# Reading the interface between a minibinder and a GAF domain protein

The target is a GAF domain-containing protein from Allokutzneria, and the binder is a 63-residue minibinder with two helices.

Target sequence: MQQCELVDEVREAVREPGCPRLRASLVADLVRSVTGFHWVGIYQASPSAVELLAWSGLPGPAHPRFPLAENLTLEAVRQAKPLVCNDVAGDPRYVAASDKIGSEVIVPVVEDGRVLGTLDVEDCRPGAFTDALVAKLLAIAAELVPLYEEQHALD

Starting binder sequence: MTWEELLEIYVFVLQQHMDREGAYEYFKDIDKEKAAEIMREIQAADRMFKALRQAMREVRKAR

Predicted starting complex, target first:
């Protein structure tokens, strides 16, 4: 199973019918199944917080909604770029979800310079996220934009 | 089956699968025989997830 095929499979799944939470659940599990990472989550961003749409992995969400405050997620949203922490034990910005996690990457989902949400990936191993893996996760995150389009249907 | 029906099944089965993974984590340091039983159930479910993903791809291609 190749990660380039993963990007295509994510693209197709996101564009199928179904509510955003169900499509996000499928995508989170596709990513986790192919990559073997410990936990994959998809968040929706608002001006003051992120809210979990879906995840795959254990433990379940420690923080299904949390503020955009002094943490790794705020940094990723502000920069609109991936934020990689390959040693969470030594990083004061990391908000502990579990003592089993050694590394985390937070990849923003960006449309026209705006962050719609994040793809959050965690692993038990420190140093799990190489530059090549981060680039692939960024390509995956770029395909998630349609998950957020239904935010415009209100009004 | 439609794509939406398969998607709903996938997410429901995924929740049951993650519950089973949680049970494994609880028992793995307490009761190794129970943990091994749960792990066999987890491994058996792997084929089901692969089949569900394949069925979903087939429905998508047929449209």

The site is mostly helical. The target's L22, L26 and L30 form a hydrophobic patch, with the acidic E9, E12 and E16 on one side and D29 and R32 on the other. Beyond these, W55 and S56 lie in a strand that leads into a loop at G57 and L58.

Every structure and outcome described here is a model's prediction, and none comes from an experiment. Each candidate carries one mutation and is compared with the running best, initially the starting design.

## The acidic edge and the leucine patch

The mutation R60N is classed as strongly reducing predicted affinity. The binder's R60, on helix 2, lies against the target's E12 and E16 and forms a salt bridge with E12. With asparagine, the binder cannot be placed reliably, so there are no new contacts to read. A short, neutral amide probably lacks the reach and charge these glutamates favor.

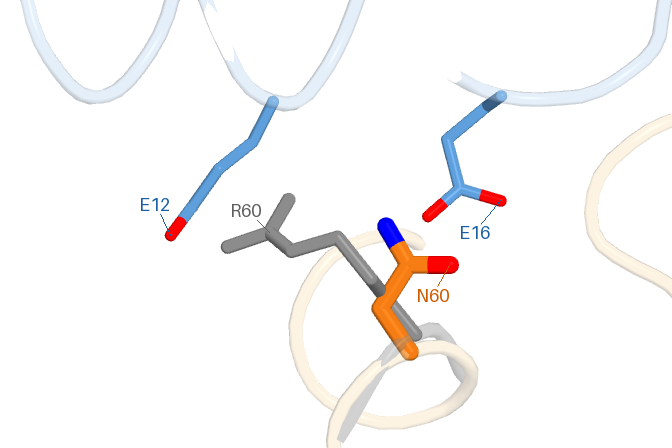
R60N laid onto the earlier design's pose, with the old side chain in gray, the new one in orange and the target's E12 and E16 in blue. In every panel, a dashed line is a polar contact in that particular model; a bond that most other predictions lack is treated as absent in the text.

Note that L7P greatly weakens predicted affinity for the target. The binder's L7 extends from helix 1 to the target's L22 and L26, whereas the proline variant has no dependable docked structure. Proline offers less hydrophobic surface and lacks the backbone NH for a helical hydrogen bond, so it may disturb both the contact and the helix.

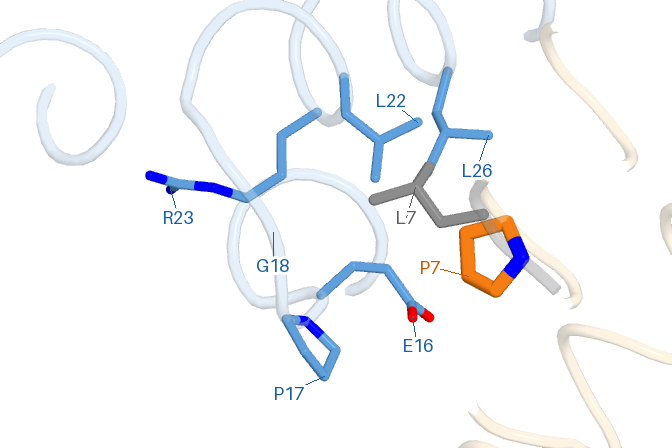
L7P, with target residues including P17, L22, R23 and L26.

Relative to the running best, L14H makes the modelled interaction much weaker. On binder helix 1, L14 rests against the target's D29. Histidine touches both D29 and S56 and hydrogen bonds to them, so the contacts alone do not explain the loss. Perhaps those bonds fail to repay the cost of stripping water from a polar ring.

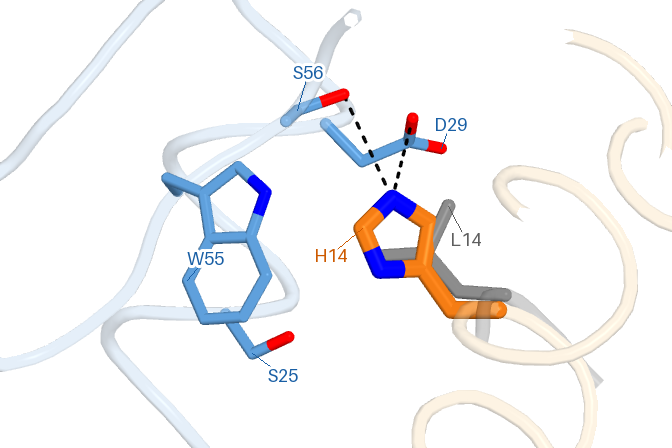
L14H beside the target's S25, D29, W55 and S56.

R60H falls in the class of large predicted losses in affinity. Where the binder's arginine pairs with the target's E12, histidine leaves the whole binding arrangement uncertain. It is shorter and mostly uncharged at neutral pH, so it probably shares asparagine's shortcomings.

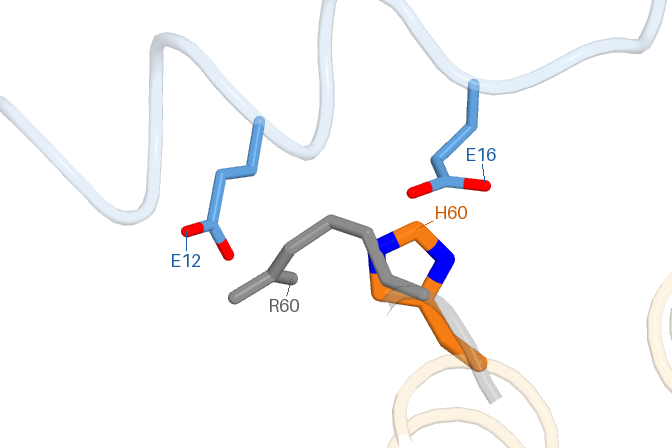
R60H near the target's E12 and E16.

## The strand side and the binder's C-terminal end

As for M18I, it leaves predicted affinity about as it is. The binder's M18, on helix 1, lies across the target's W55, S56 and G57, while isoleucine only grazes these residues and L58. The looser fit carries no clear cost, which suggests that methionine's close packing is dispensable. With no gain either, M18 stays.

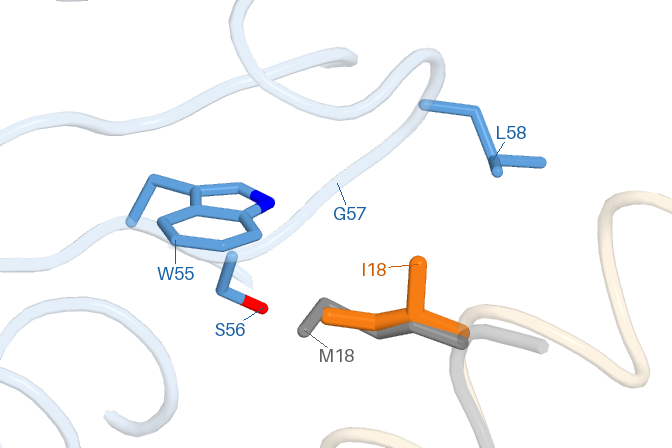
M18I alongside the target's W55, S56, G57 and L58.

Compared with the running best, R63I makes the computed interaction weaker. The binder's terminal R63, just past helix 2, forms a salt bridge with the target's E16. Isoleucine finds no lasting partner, and the binder's W3 also loses contact with the target's A13. Even a residue at the end of the chain appears to help when its charge matches the surface.

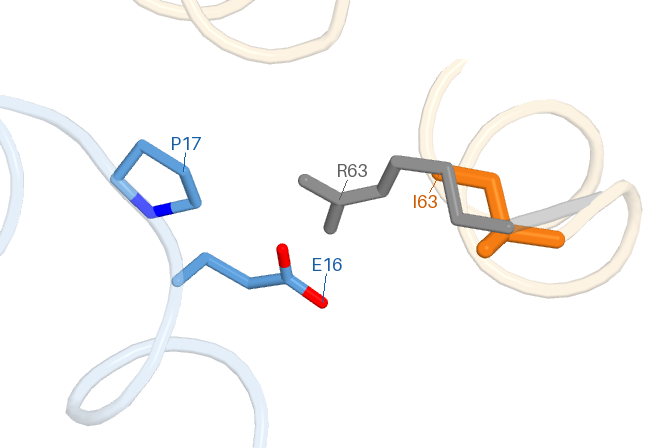
R63I with the target's E16 and P17.

L14S is predicted to be strongly affinity-reducing. Leucine's contact with the target's D29 disappears, and serine makes no consistent contact in its place. Since both a small polar residue and a larger one fare badly, binder position 14 seems to need nonpolar bulk.

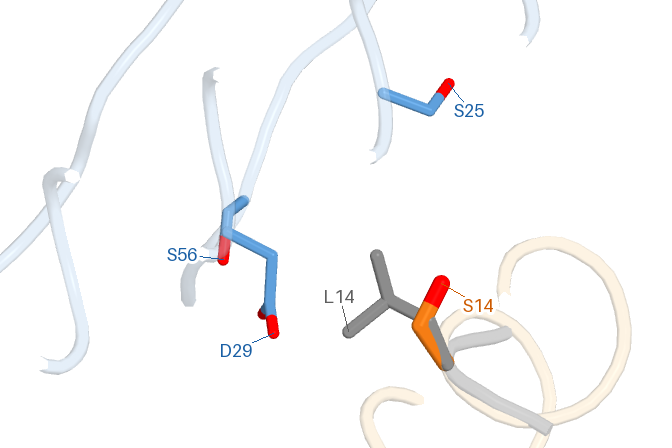
L14S near the target's S25, D29 and S56.

R60S weakens the expected affinity for the target. Serine trades the salt bridge with the target's E12 for a hydrogen bond to E16. Elsewhere, the target's K100 gains a salt bridge with the binder's E25 but also comes near the like-charged binder K28. The hydrogen bond may be why serine costs less than asparagine or histidine, though none matches arginine.

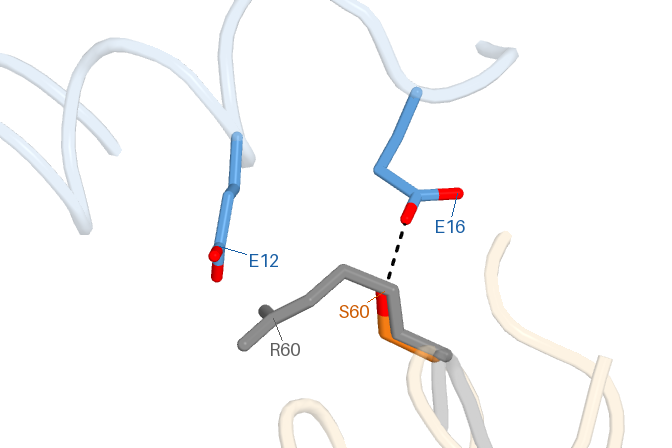
R60S beside the target's E12 and E16.

Against the running best, Q15H makes the predicted interaction neither stronger nor weaker. Q15, on binder helix 1, only brushes the target's W55, and histidine holds no regular contact. There seems to be little to lose here, and the starting design remains the running best.

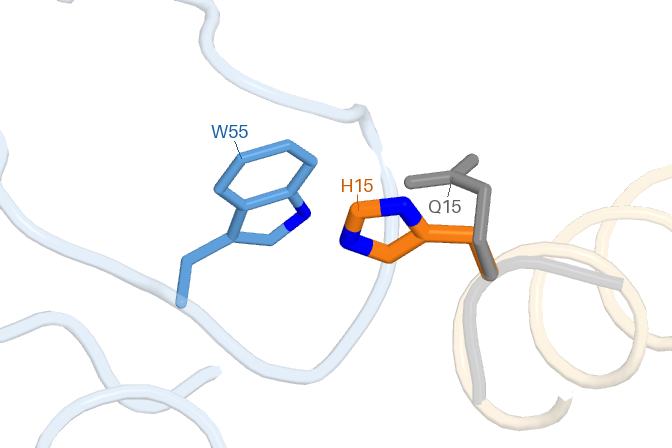
Q15H with the target's W55.

## Helix 2 and the margins of the interface

R53Y is classed as enhancing predicted affinity. R53, on binder helix 2, forms a salt bridge with the target's D29 and touches L30. Tyrosine instead settles against M1, L26 and L30 and hydrogen bonds to E9. The ring plausibly suits the leucine patch while its hydroxyl reaches the acidic edge. This apparently outweighs losing both the salt bridge and a hydrogen bond from the binder's W3 to the backbone of the target's P17. R53Y is carried forward.

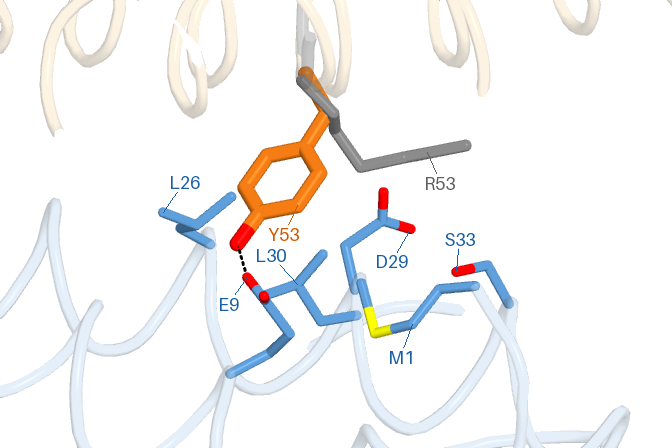
R53Y among the target's M1, E9, L26, D29, L30 and S33.

D19A leaves the computed affinity essentially unchanged. Neither aspartate nor alanine at this helix 1 position keeps in contact with the target. Removing a negative charge might seem useful against an acidic site, but this one is probably too distant to matter, and the mutation is not kept.

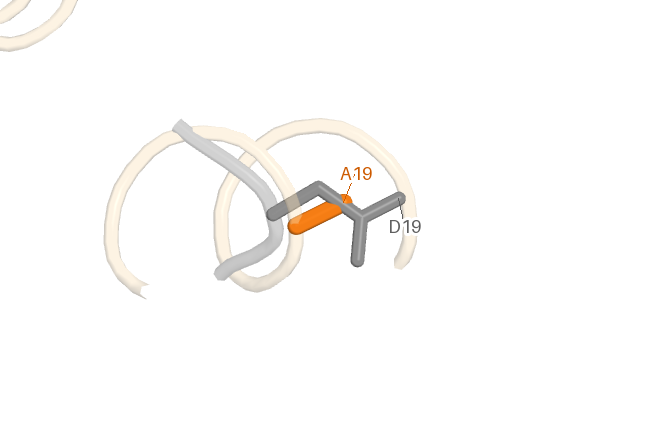
D19A on the binder, with no target residue close enough to draw.

Relative to the running best, F27Y makes little difference to the modelled interaction. Position 27 on binder helix 1 lies clear of the target with either ring, so the added hydroxyl has no partner across the interface. F27 stays.

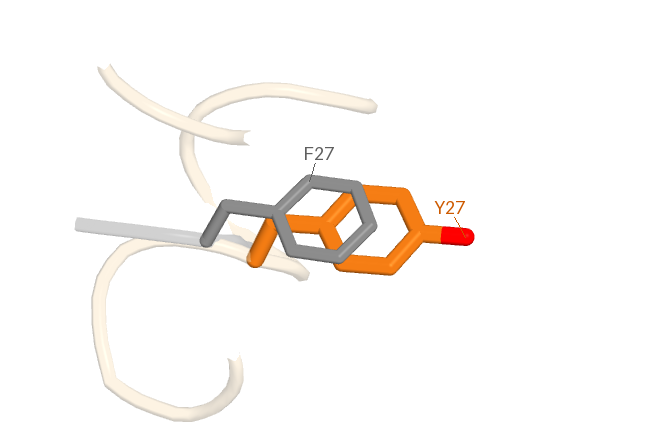
F27Y on the binder, with no target residue in drawing range.

F49K ranks as strongly affinity-enhancing in the prediction. F49, on binder helix 2, has no stable contact with the target. Lysine forms a salt bridge with the target's D29, despite lying near the positive R32, and the binder's L14 gains contact with the target's S25. A likely reading is that lysine gives D29 back the charged partner it lost with R53Y, although F49K is not tested without that mutation. The running best is now F49K/R53Y.

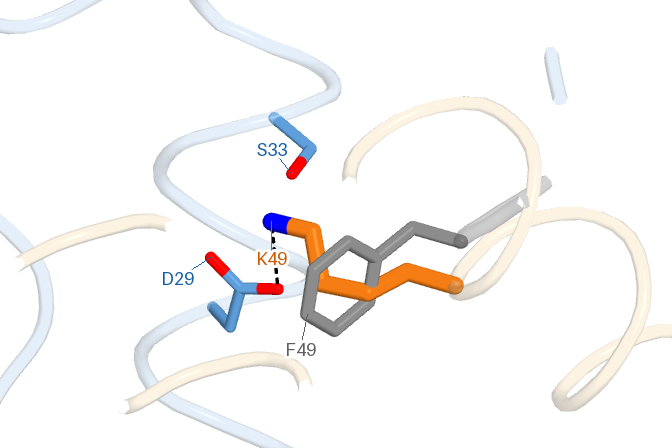
F49K near the target's D29 and S33.

With Q54E, predicted affinity stays about where it is. Although position 54 directly follows the binder's Y53, neither glutamine nor glutamate engages the target. A helix turns about 100 degrees per residue, so neighbors in sequence can face quite different surroundings. Q54 is retained.

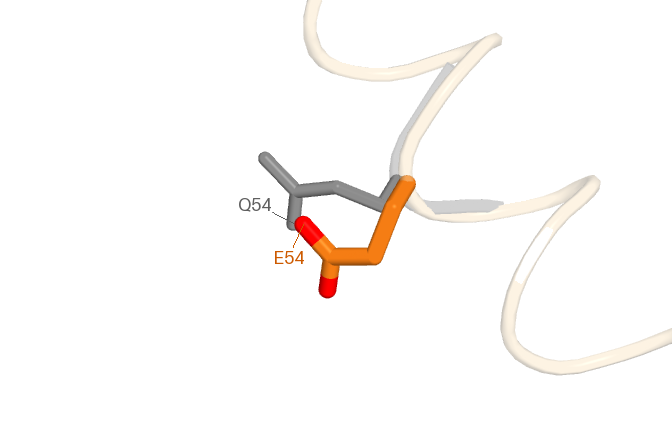
Q54E on the binder, with no target residue near enough to show.

## The aromatic residues of helix 1 and the outlying aspartates

Set against the running best, W3K makes the predicted interaction weaker. W3, near the start of binder helix 1, lies against the target's A13 and E16. Lysine forms a salt bridge with E16 and touches P17, but helix 2 loses contacts: the binder's R57 no longer rests against the target's E9, and R60 loses a salt bridge to E9 and its packing with E16. The new charge pair seems a poor exchange for the ring and these neighboring interactions.

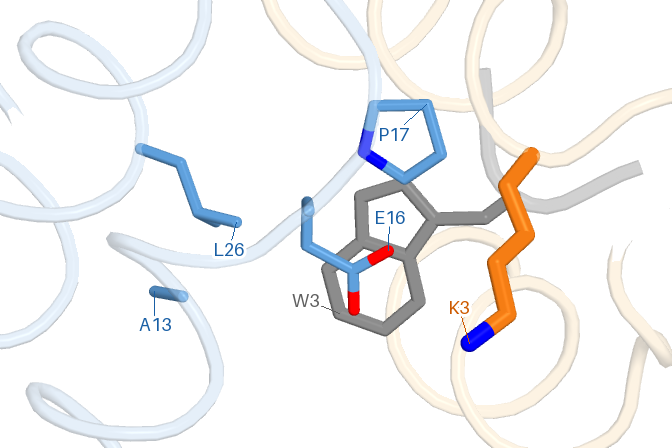
W3K with the target's A13, E16, P17 and L26.

D19A, now tried on F49K/R53Y, is again classed as neutral for predicted affinity. As before, neither side chain at this binder position has a persistent target contact, and D19 stays.

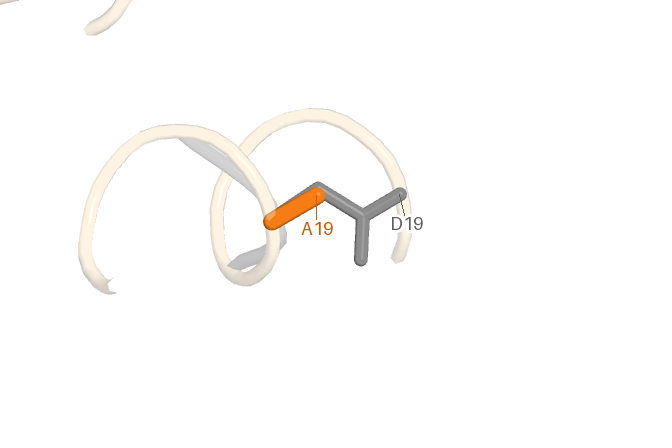
D19A in the F49K/R53Y binder, with no target residue close enough to draw.

Note that W3Y leaves the expected affinity much as it is. Tyrosine keeps the contact with the target's E16, though not with A13. Taken with the lysine result, this suggests that an aromatic ring at binder position 3 matters more than tryptophan in particular. The running best keeps W3.

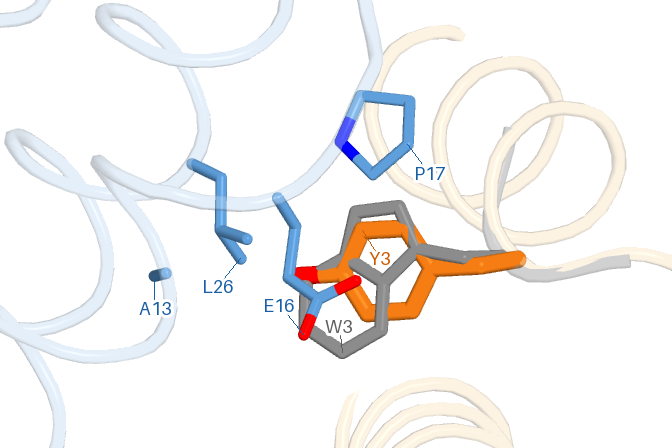
W3Y beside the target's A13, E16, P17 and L26.

Relative to the running best, Y10N makes the computed interaction far weaker. Y10, on binder helix 1, sits against the target's L26 and D29 and hydrogen bonds to D29. The asparagine variant yields no trustworthy complex. Asparagine can form hydrogen bonds too, but is probably too short and polar to cover the leucine while reaching the aspartate.

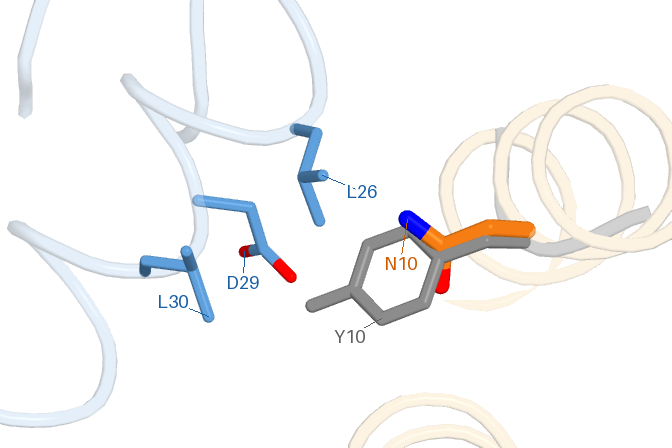
Y10N laid onto the earlier design's pose, with the target's L26, D29 and L30.

D46S is predicted to be affinity-neutral. Neither residue at this position on binder helix 2 maintains contact with the target. The binder's W3 picks up contact with the target's P17, but no clear benefit follows, and the mutation is not carried forward.

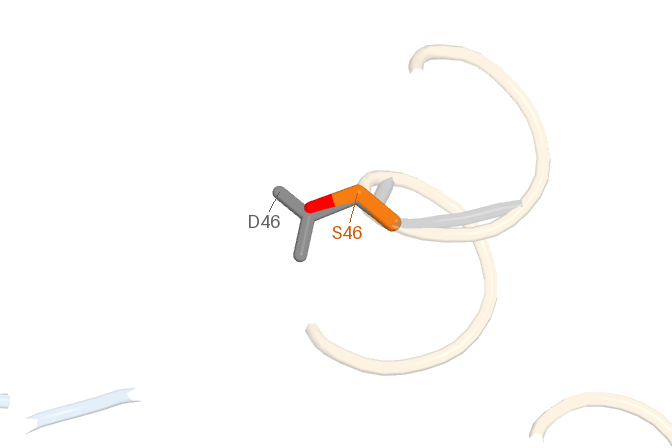
D46S on the binder, with no target residue near enough to show.

## The interface as a whole

The best design overall is F49K/R53Y. Its interface is modelled with confidence, and it is predicted to bind far better than the starting design.

Final binder sequence: MTWEELLEIYVFVLQQHMDREGAYEYFKDIDKEKAAEIMREIQAADRMKKALYQAMREVRKAR

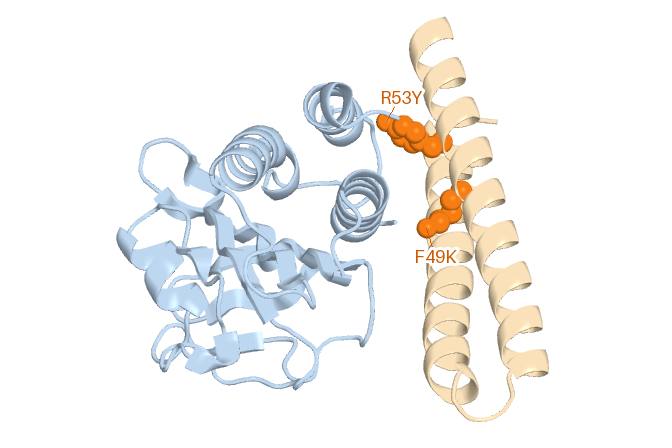
The whole final complex, with the target in pale blue, the binder in pale orange and the side chains changed by F49K/R53Y as orange spheres.

The predictions favor a binder that covers the target's leucine patch and its border with nonpolar and aromatic side chains. On helix 1, that means leucine at positions 7 and 14, tyrosine at 10, and tryptophan or tyrosine at 3. On helix 2, it means a tyrosine at 53 that lies on the patch and hydrogen bonds to the target's E9.

Around this core, they favor long, positive side chains within reach of the target's acids: binder K49 for D29, R60 for E9 and E12, and R63 for E16. The binder's R57, E21 and E25 also form salt bridges, with the target's E9, R32 and K100 respectively, but no candidate tests them. Binder positions 15, 18, 19, 27, 46 and 54 tolerate the mutations tried without benefiting.

The changes to avoid, by these predictions, are proline at binder position 7, a short amide at 10, polar residues at 14, lysine at 3, and shorter, uncharged replacements for R60 or R63.